User: What surface does this 80-residue minibinder cover on its target, a HicB-like antitoxin domain-containing protein?

Target: MVSYTVIIETGKHNCSAYCPDLPGVIATGRTQEETFENMKSAITFHLEGLLEDNQEIPTPVSKAKTIRISRKHLCETVPA

Starting binder: SNPLYFELGDLRKSSVSELRDDFEAFLRAASRVGYSRDQAIVAFFNGLRRQFTEAEIEEIASRDPTLRAAYDRFLEVMRQ

Folding the sequences together gives this model.
């Protein structure tokens, strides 16, 4: 089992996705869910192609984390 | 020799405005993985060529200024 980090960006009418460890693989879609599924398919297809060509699958080295920052702490501008 | 691999889905069911949105999302994702605008344009229209004839792509481009400009650039790059 191998896990790759996928980054999904939302636009006004569409979404896009990329994978830092597989820079030649991208996808688009109408929703984040559709884009994720398209990216899953694209990664799967790409990796299967590498294996069929007897090439090594790239080692995933990227991780993503979400950090929550309070806007109130950043601003400290609420007088009341 | 073109390293950029991507999934565009079944674009024949998309409206012209949806194709423009797909183009913009594609360019956004390509820039994240270090592709120039010209590289992304070439990859996008080579992807369209898998589903559409040149005449169909010309017709699509005639209906949207963004796609028109991108297709003109594609043709210019391919002539270099």
């Amino acid at each position: 089992m191998v896990s790759y980090t996928v980054i999904i960006e939302t636009g006004k009418h569409n979404c896009s996705a990329y994978c830092p460890d597989l820079p030649g693989v991208i996808a688009t879609g109408r929703t984040q869910e559709e884009t994720f599924e398209n990216m899953k398919s694209a990664i799967t297809f790409h990796l299967e192609g590498l294996l069929e060509d007897n090439q090594e699958i790239p080692t995933p080295v990227s991780k993503a984390k979400t950090i929550r920052i309070s806007r109130k702490h950043l601003c400290e501008t609420v007088p009341a | 020799s073109n390293p950029l691999y991507f999934e565009l889905g079944d674009l024949r069911k998309s409206s012209v405005s949806e194709l423009r949105d797909d183009f913009e999302a594609f360019l956004r994702a390509a820039s994240r993985v270090g592709y120039s605008r010209d590289q992304a344009i070439v990859a996008f229209f080579n992807g369209l060529r898998r589903q559409f004839t040149e005449a169909e792509i010309e017709e699509i481009a005639s209906r949207d200024p963004t796609l028109r400009a991108a297709y003109d650039r594609f043709l210019e790059v391919m002539r270099q």

Advisor: It covers the target's strands around Glu9, Tyr18, Ile26 and Thr28, along with neighbouring loops and part of a helix. A short binder strand pairs with the target's backbone, and the binder's first helix lies alongside. All structures and effects here are computed predictions, judged at the interface, rather than measurements.

User: Evaluate the effect of R28W on the binder's affinity for the target.

Advisor: Predicted affinity decreases. Arg28, on the binder's first helix, only grazes target Glu9, Gly11, Asn14 and Ser16. The mutant cannot be placed reliably, so a poor fit for the bulky ring is only an inference.

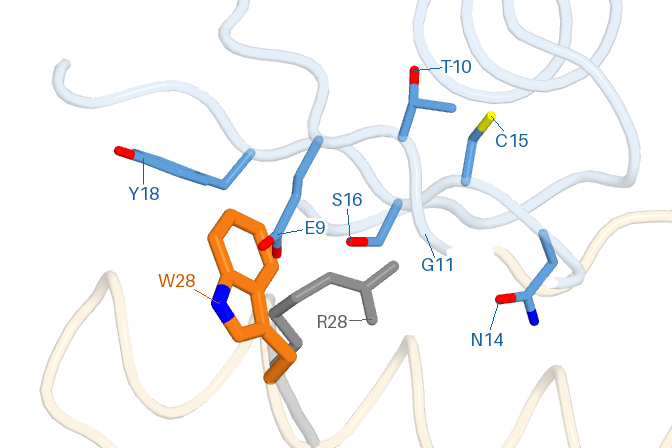
R28W near target Glu9, Gly11, Asn14 and Ser16, with the old side chain gray, the new one orange and target residues blue. In every panel, a dashed line is a polar contact in that particular model; the text follows the consensus of the predictions, so the two can differ.

User: How would you describe the impact of R32D on binding?

Advisor: Negative, the prediction suggests. Arg32, on the same helix, rests against target Tyr18 and forms a salt bridge with Glu9. No dependable bound structure emerges with aspartate, which may repel that glutamate.

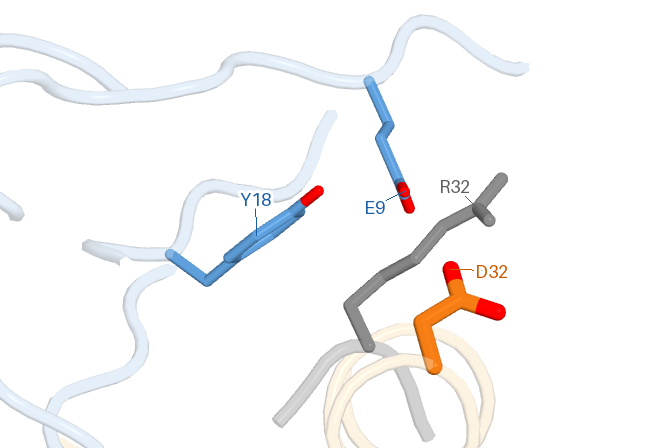
R32D with target Glu9 and Tyr18.

User: Tighter or looser binding after A25R?

Advisor: Looser, as modelled. Binder Ala25 sits in the first helix against target Thr28. A long, charged arginine may be hard to accommodate there, though this mutant's placement is too uncertain to tell.

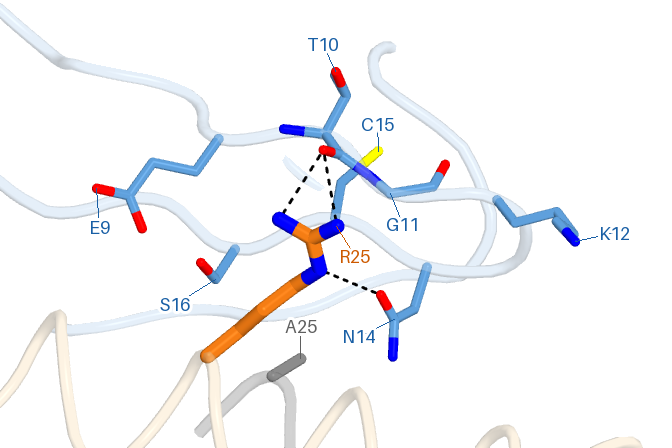
A25R with target Glu9, Gly11, Asn14 and Ser16.

User: Determine whether binding rises after V33I.

Advisor: No, predicted binding stays flat. Val33, on the binder's first helix, touches target Tyr18 and Pro23, and isoleucine also reaches Ile26. Binder Leu4 gains contact with Ile26 too, and binder Ser14 hydrogen-bonds to target Arg30, without net benefit. The starting design stays.

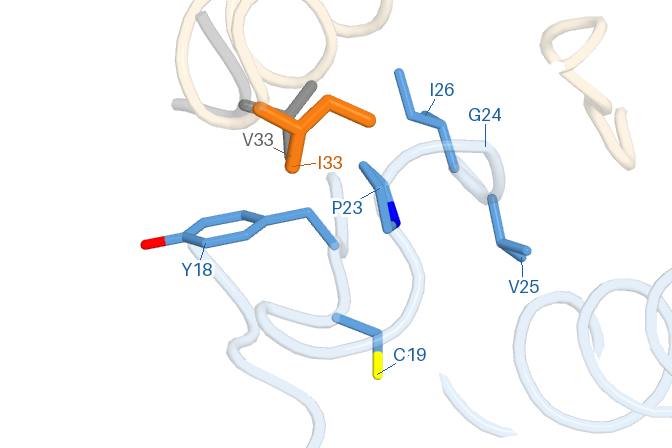
V33I with target Tyr18, Pro23 and Ile26.

User: Evaluate the effect of S14K on affinity.

Advisor: Computed affinity increases. Neither residue at this binder loop position holds a steady target contact. Elsewhere, binder Leu4 meets target Ile26 and binder Asp22 hydrogen-bonds to target Thr28, while target Arg30 loses its packing with Glu18 and its salt bridge with Asp22. The benefit may be indirect. S14K is carried forward in the best design so far.

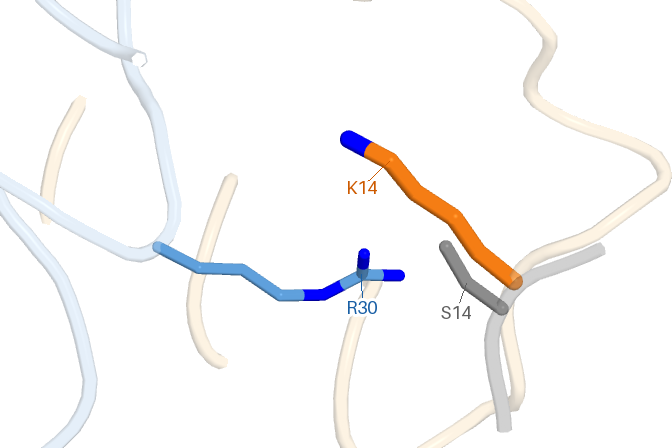
S14K with target Arg30.

User: How would you describe the impact of Y35I?

Advisor: Most likely negative, by the prediction. Tyr35, in a binder loop, lies against target Pro23 and Gly24, whereas isoleucine only brushes them and Ile26.

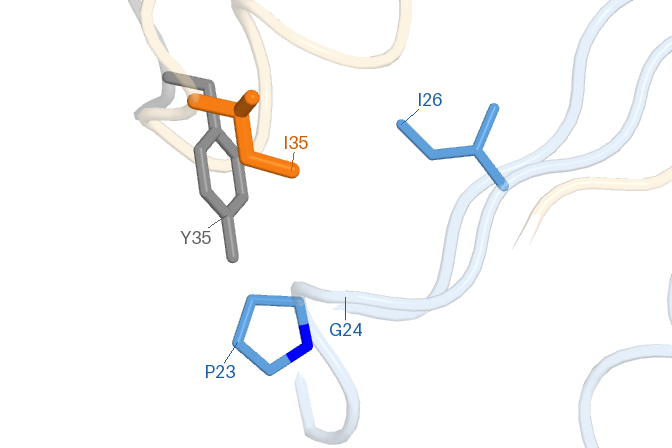
Y35I with target Pro23, Gly24 and Ile26.

User: Tighter or looser after Y35L?

Advisor: Neither, really, in the model. Leucine also gives up the ring's packing and only skims target Ile26, so lost contact cannot by itself explain isoleucine's result. Perhaps branching next to the backbone suits this loop poorly. Tyr35 stays.

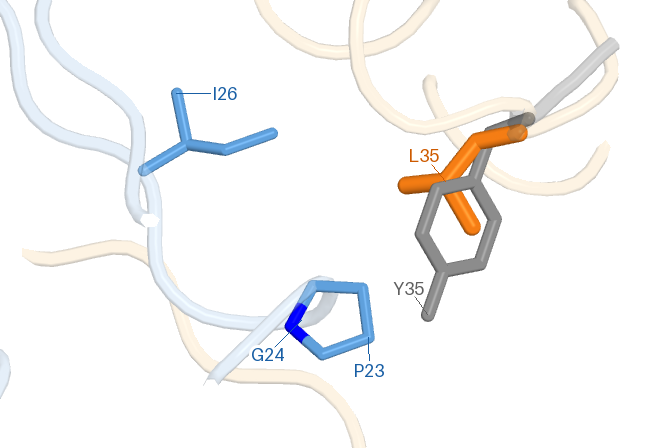
Y35L with target Pro23, Gly24 and Ile26.

User: Determine whether binding rises after R32D, now alongside S14K.

Advisor: No, it is predicted to fall sharply. Again the mutant has no reliable placement, consistent with an acid being unwelcome where arginine pairs with target Glu9.

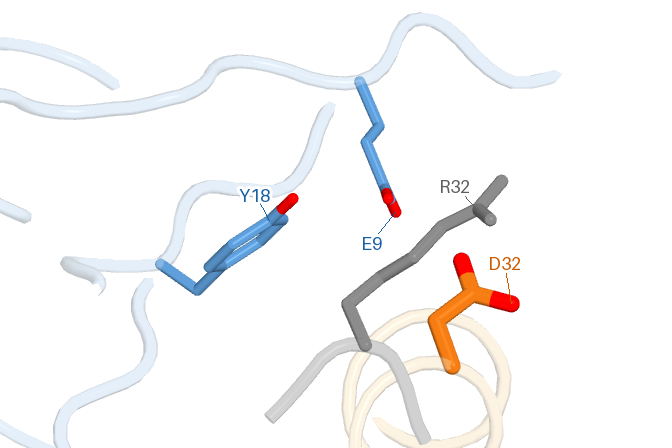
R32D with target Glu9 and Tyr18.

User: Evaluate the effect of R32N on affinity.

Advisor: Modelled affinity decreases. Asparagine still touches target Tyr18, but offers Glu9 a neutral hydrogen bond, probably a poor substitute for the salt bridge. Binder Asp22 also loses its bond to target Thr28.

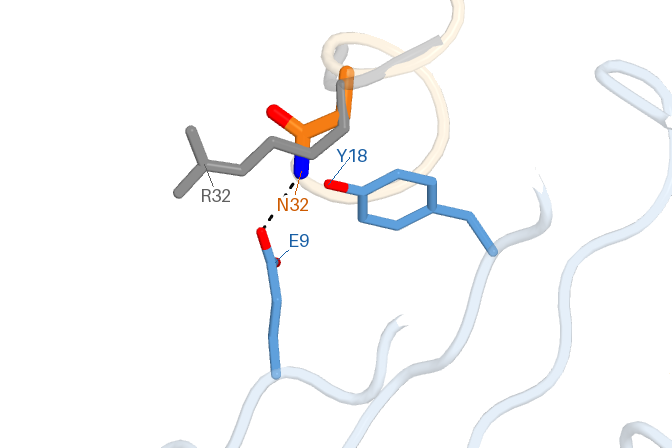
R32N with target Glu9 and Tyr18.

User: How would you describe the impact of F26A?

Advisor: Strongly positive, according to the prediction. Phe26, on the binder's first helix, presses on target Ile26, while alanine scarcely reaches Ile26 and Thr28. However, binder Glu7 now contacts target Ala27 and makes a backbone hydrogen bond with Thr28. Removing the ring plausibly lets the two strands pair further. F26A joins S14K in the best design so far.

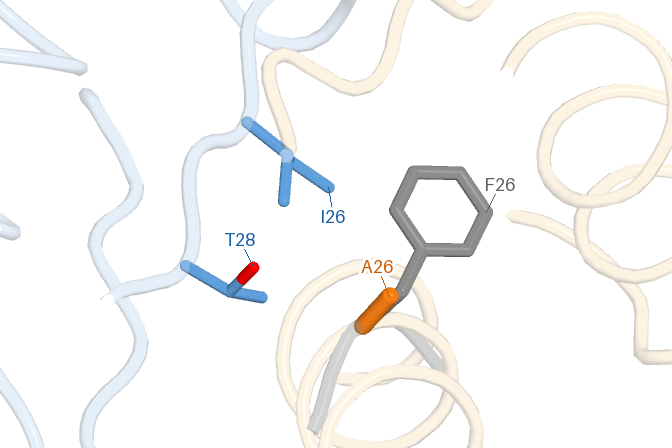
F26A with target Ile26 and Thr28.

User: Tighter or looser after D21T?

Advisor: Looser is the expectation. In the first helix, threonine keeps Asp21's contact with target His13 and its backbone hydrogen bond to Asn14, and adds packing against Asn14. But target Thr28 loses both its contact with binder Leu8 and its bond to binder Asp22, which may account for the drop.

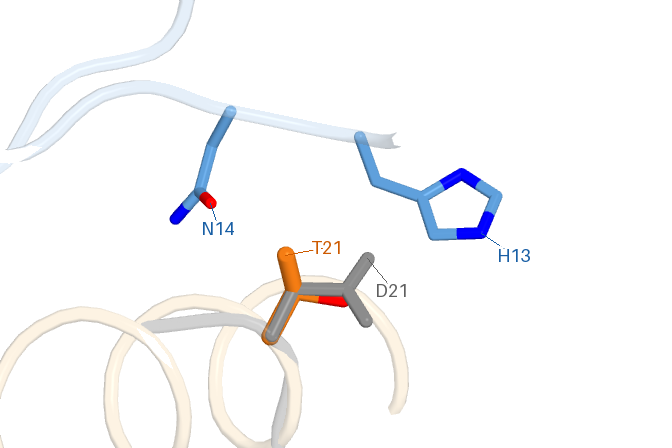
D21T with target His13 and Asn14.

User: Determine whether binding rises after L11M.

Advisor: No, computed binding stays flat. Neither leucine nor methionine in this binder loop engages the target consistently, and the replacement is not kept.

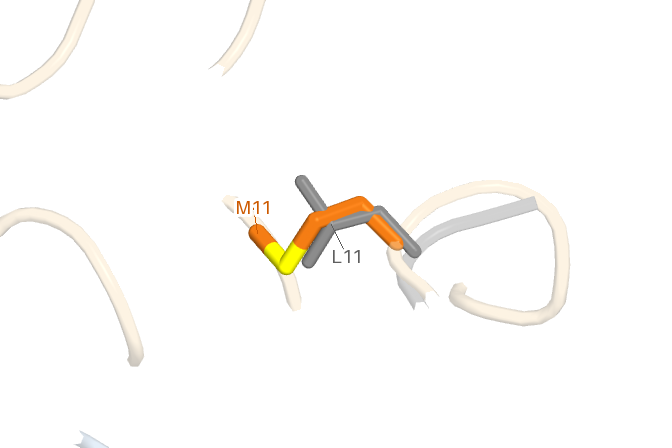
L11M, with no target residue near enough to draw.

User: Evaluate the effect of A25Y on affinity.

Advisor: Predicted affinity decreases greatly. In the best design so far, Ala25 lightly touches target Asn14, Cys15, Ser16 and Thr28. Tyrosine lies against Gly11 and Asn14 and hydrogen-bonds to the target's Lys12 backbone. Binder Asp21 gains a bond to target His13 but loses its backbone bond to Asn14, and binder Asp22 lets go of Thr28. The rigid ring may displace its neighbours.

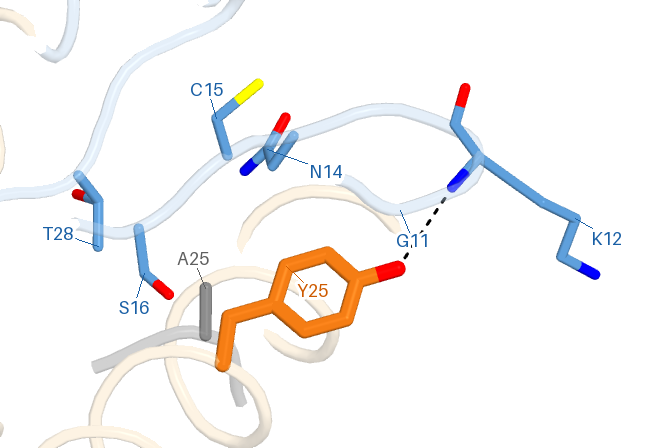
A25Y with target Gly11, Lys12, Asn14 and Thr28.

User: How would you describe the impact of V33I, with S14K and F26A present?

Advisor: Strongly negative, as computed. Isoleucine again adds target Ile26 to valine's contacts with Tyr18 and Pro23, but now binder Asp22 loses its bond to target Thr28. The adjusted interface may have less room for an extra methyl group, so a replacement that is neutral in one design can be costly in another.

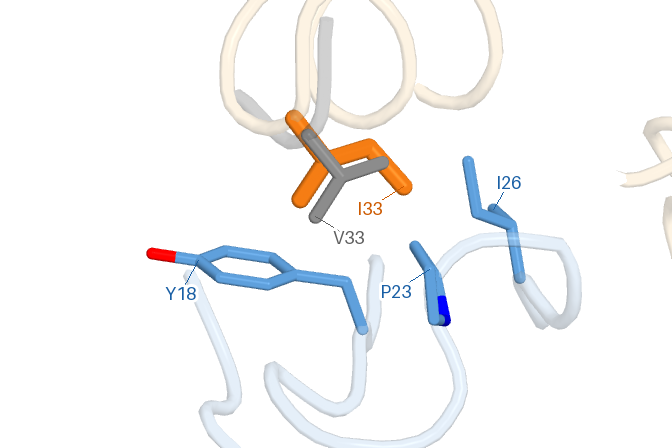
V33I with target Tyr18, Pro23 and Ile26.

User: Tighter or looser after A25H?

Advisor: Much looser, in the prediction. Histidine goes beyond alanine's light contacts, bonding to target Asn14 and leaning on Ser16, and binder Lys13 gains a backbone hydrogen bond to target Arg30. Yet binder Asp21 loses its packing with target His13, and binder Leu8 and Asp22 lose their hold on Thr28. This ring, too, seems to unsettle its surroundings.

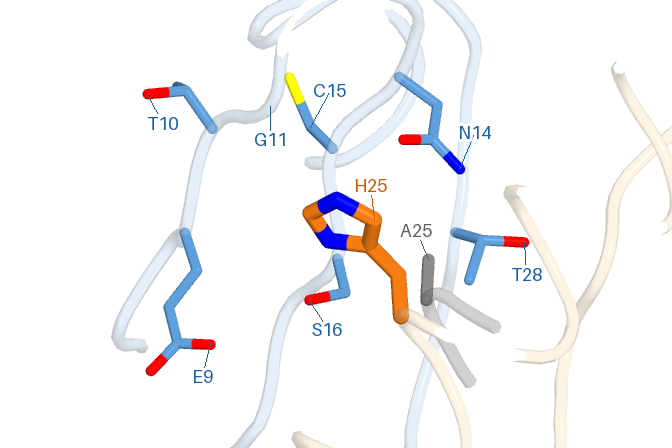
A25H with target Asn14, Ser16 and Thr28.

User: Determine whether binding rises after R32F.

Advisor: No, modelled binding falls steeply. Phenylalanine covers target Glu9 and Tyr18 as arginine does, but cannot form the salt bridge, and binder Leu8 loses contact with target Thr28. Packing alone appears insufficient here.

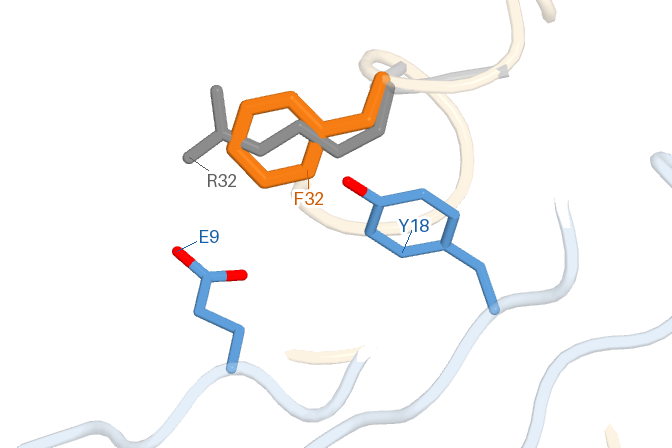
R32F with target Glu9 and Tyr18.

User: Evaluate the effect of A25M on affinity.

Advisor: Predicted affinity increases. Where alanine makes only glancing contact, methionine settles against target Glu9, Gly11, Asn14, Cys15 and Ser16, and binder Arg28 gains a salt bridge with Glu9. Being flexible and uncharged, it probably fills space that the rings and arginine cannot use comfortably. A25M is kept.

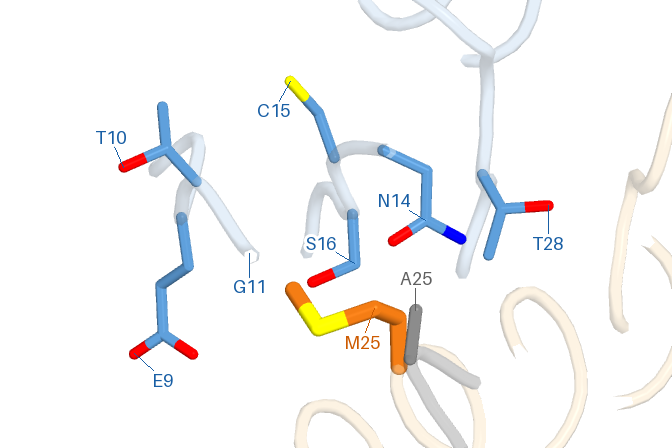
A25M with target Glu9, Gly11, Asn14, Cys15 and Ser16.

User: Which design is best overall?

Advisor: The one carrying S14K, A25M and F26A, whose predicted binding is far better than the start's and whose interface is modelled with confidence.

Its sequence: SNPLYFELGDLRKKSVSELRDDFEMALRAASRVGYSRDQAIVAFFNGLRRQFTEAEIEEIASRDPTLRAAYDRFLEVMRQ

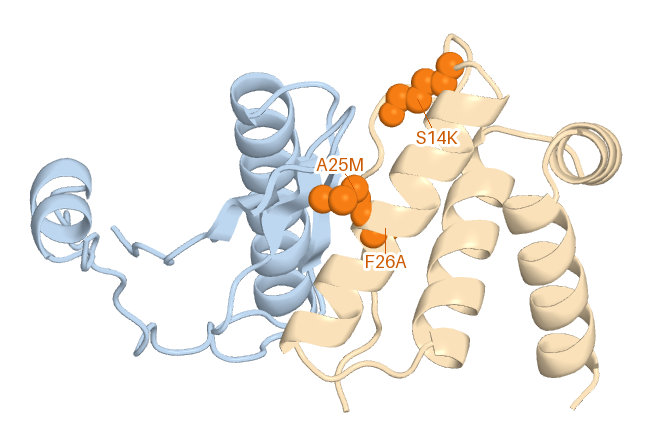
The final complex, with the target pale blue, the binder pale orange and side chains that differ from the start as orange spheres.

User: What does this target want from a binder?

Advisor: The predictions favor backbone pairing of binder Tyr5 and Glu7 with target Gly24, Ile26 and Thr28, flanked by hydrophobic binder Leu4, Phe6 and Leu8. On the binder's helix, they favor a small alanine at 26, a flexible methionine at 25, and arginines at 28 and 32 facing target Glu9. Binder Asp21 and Asp22 supply hydrogen bonds to target His13, Asn14 and Thr28, while binder Ala29, Val33 and Tyr35 cover the patch around target Tyr18 and Pro23. Lysine is favored over serine at binder position 14, despite having no steady contact.

In the binder, the predictions argue against rings or arginine at 25, phenylalanine at 26, tryptophan at 28, threonine at 21, isoleucine at 33 or 35, and losing the positive charge at 32. They favor added contacts that leave the strand pairing and the bonds around target Thr28 intact.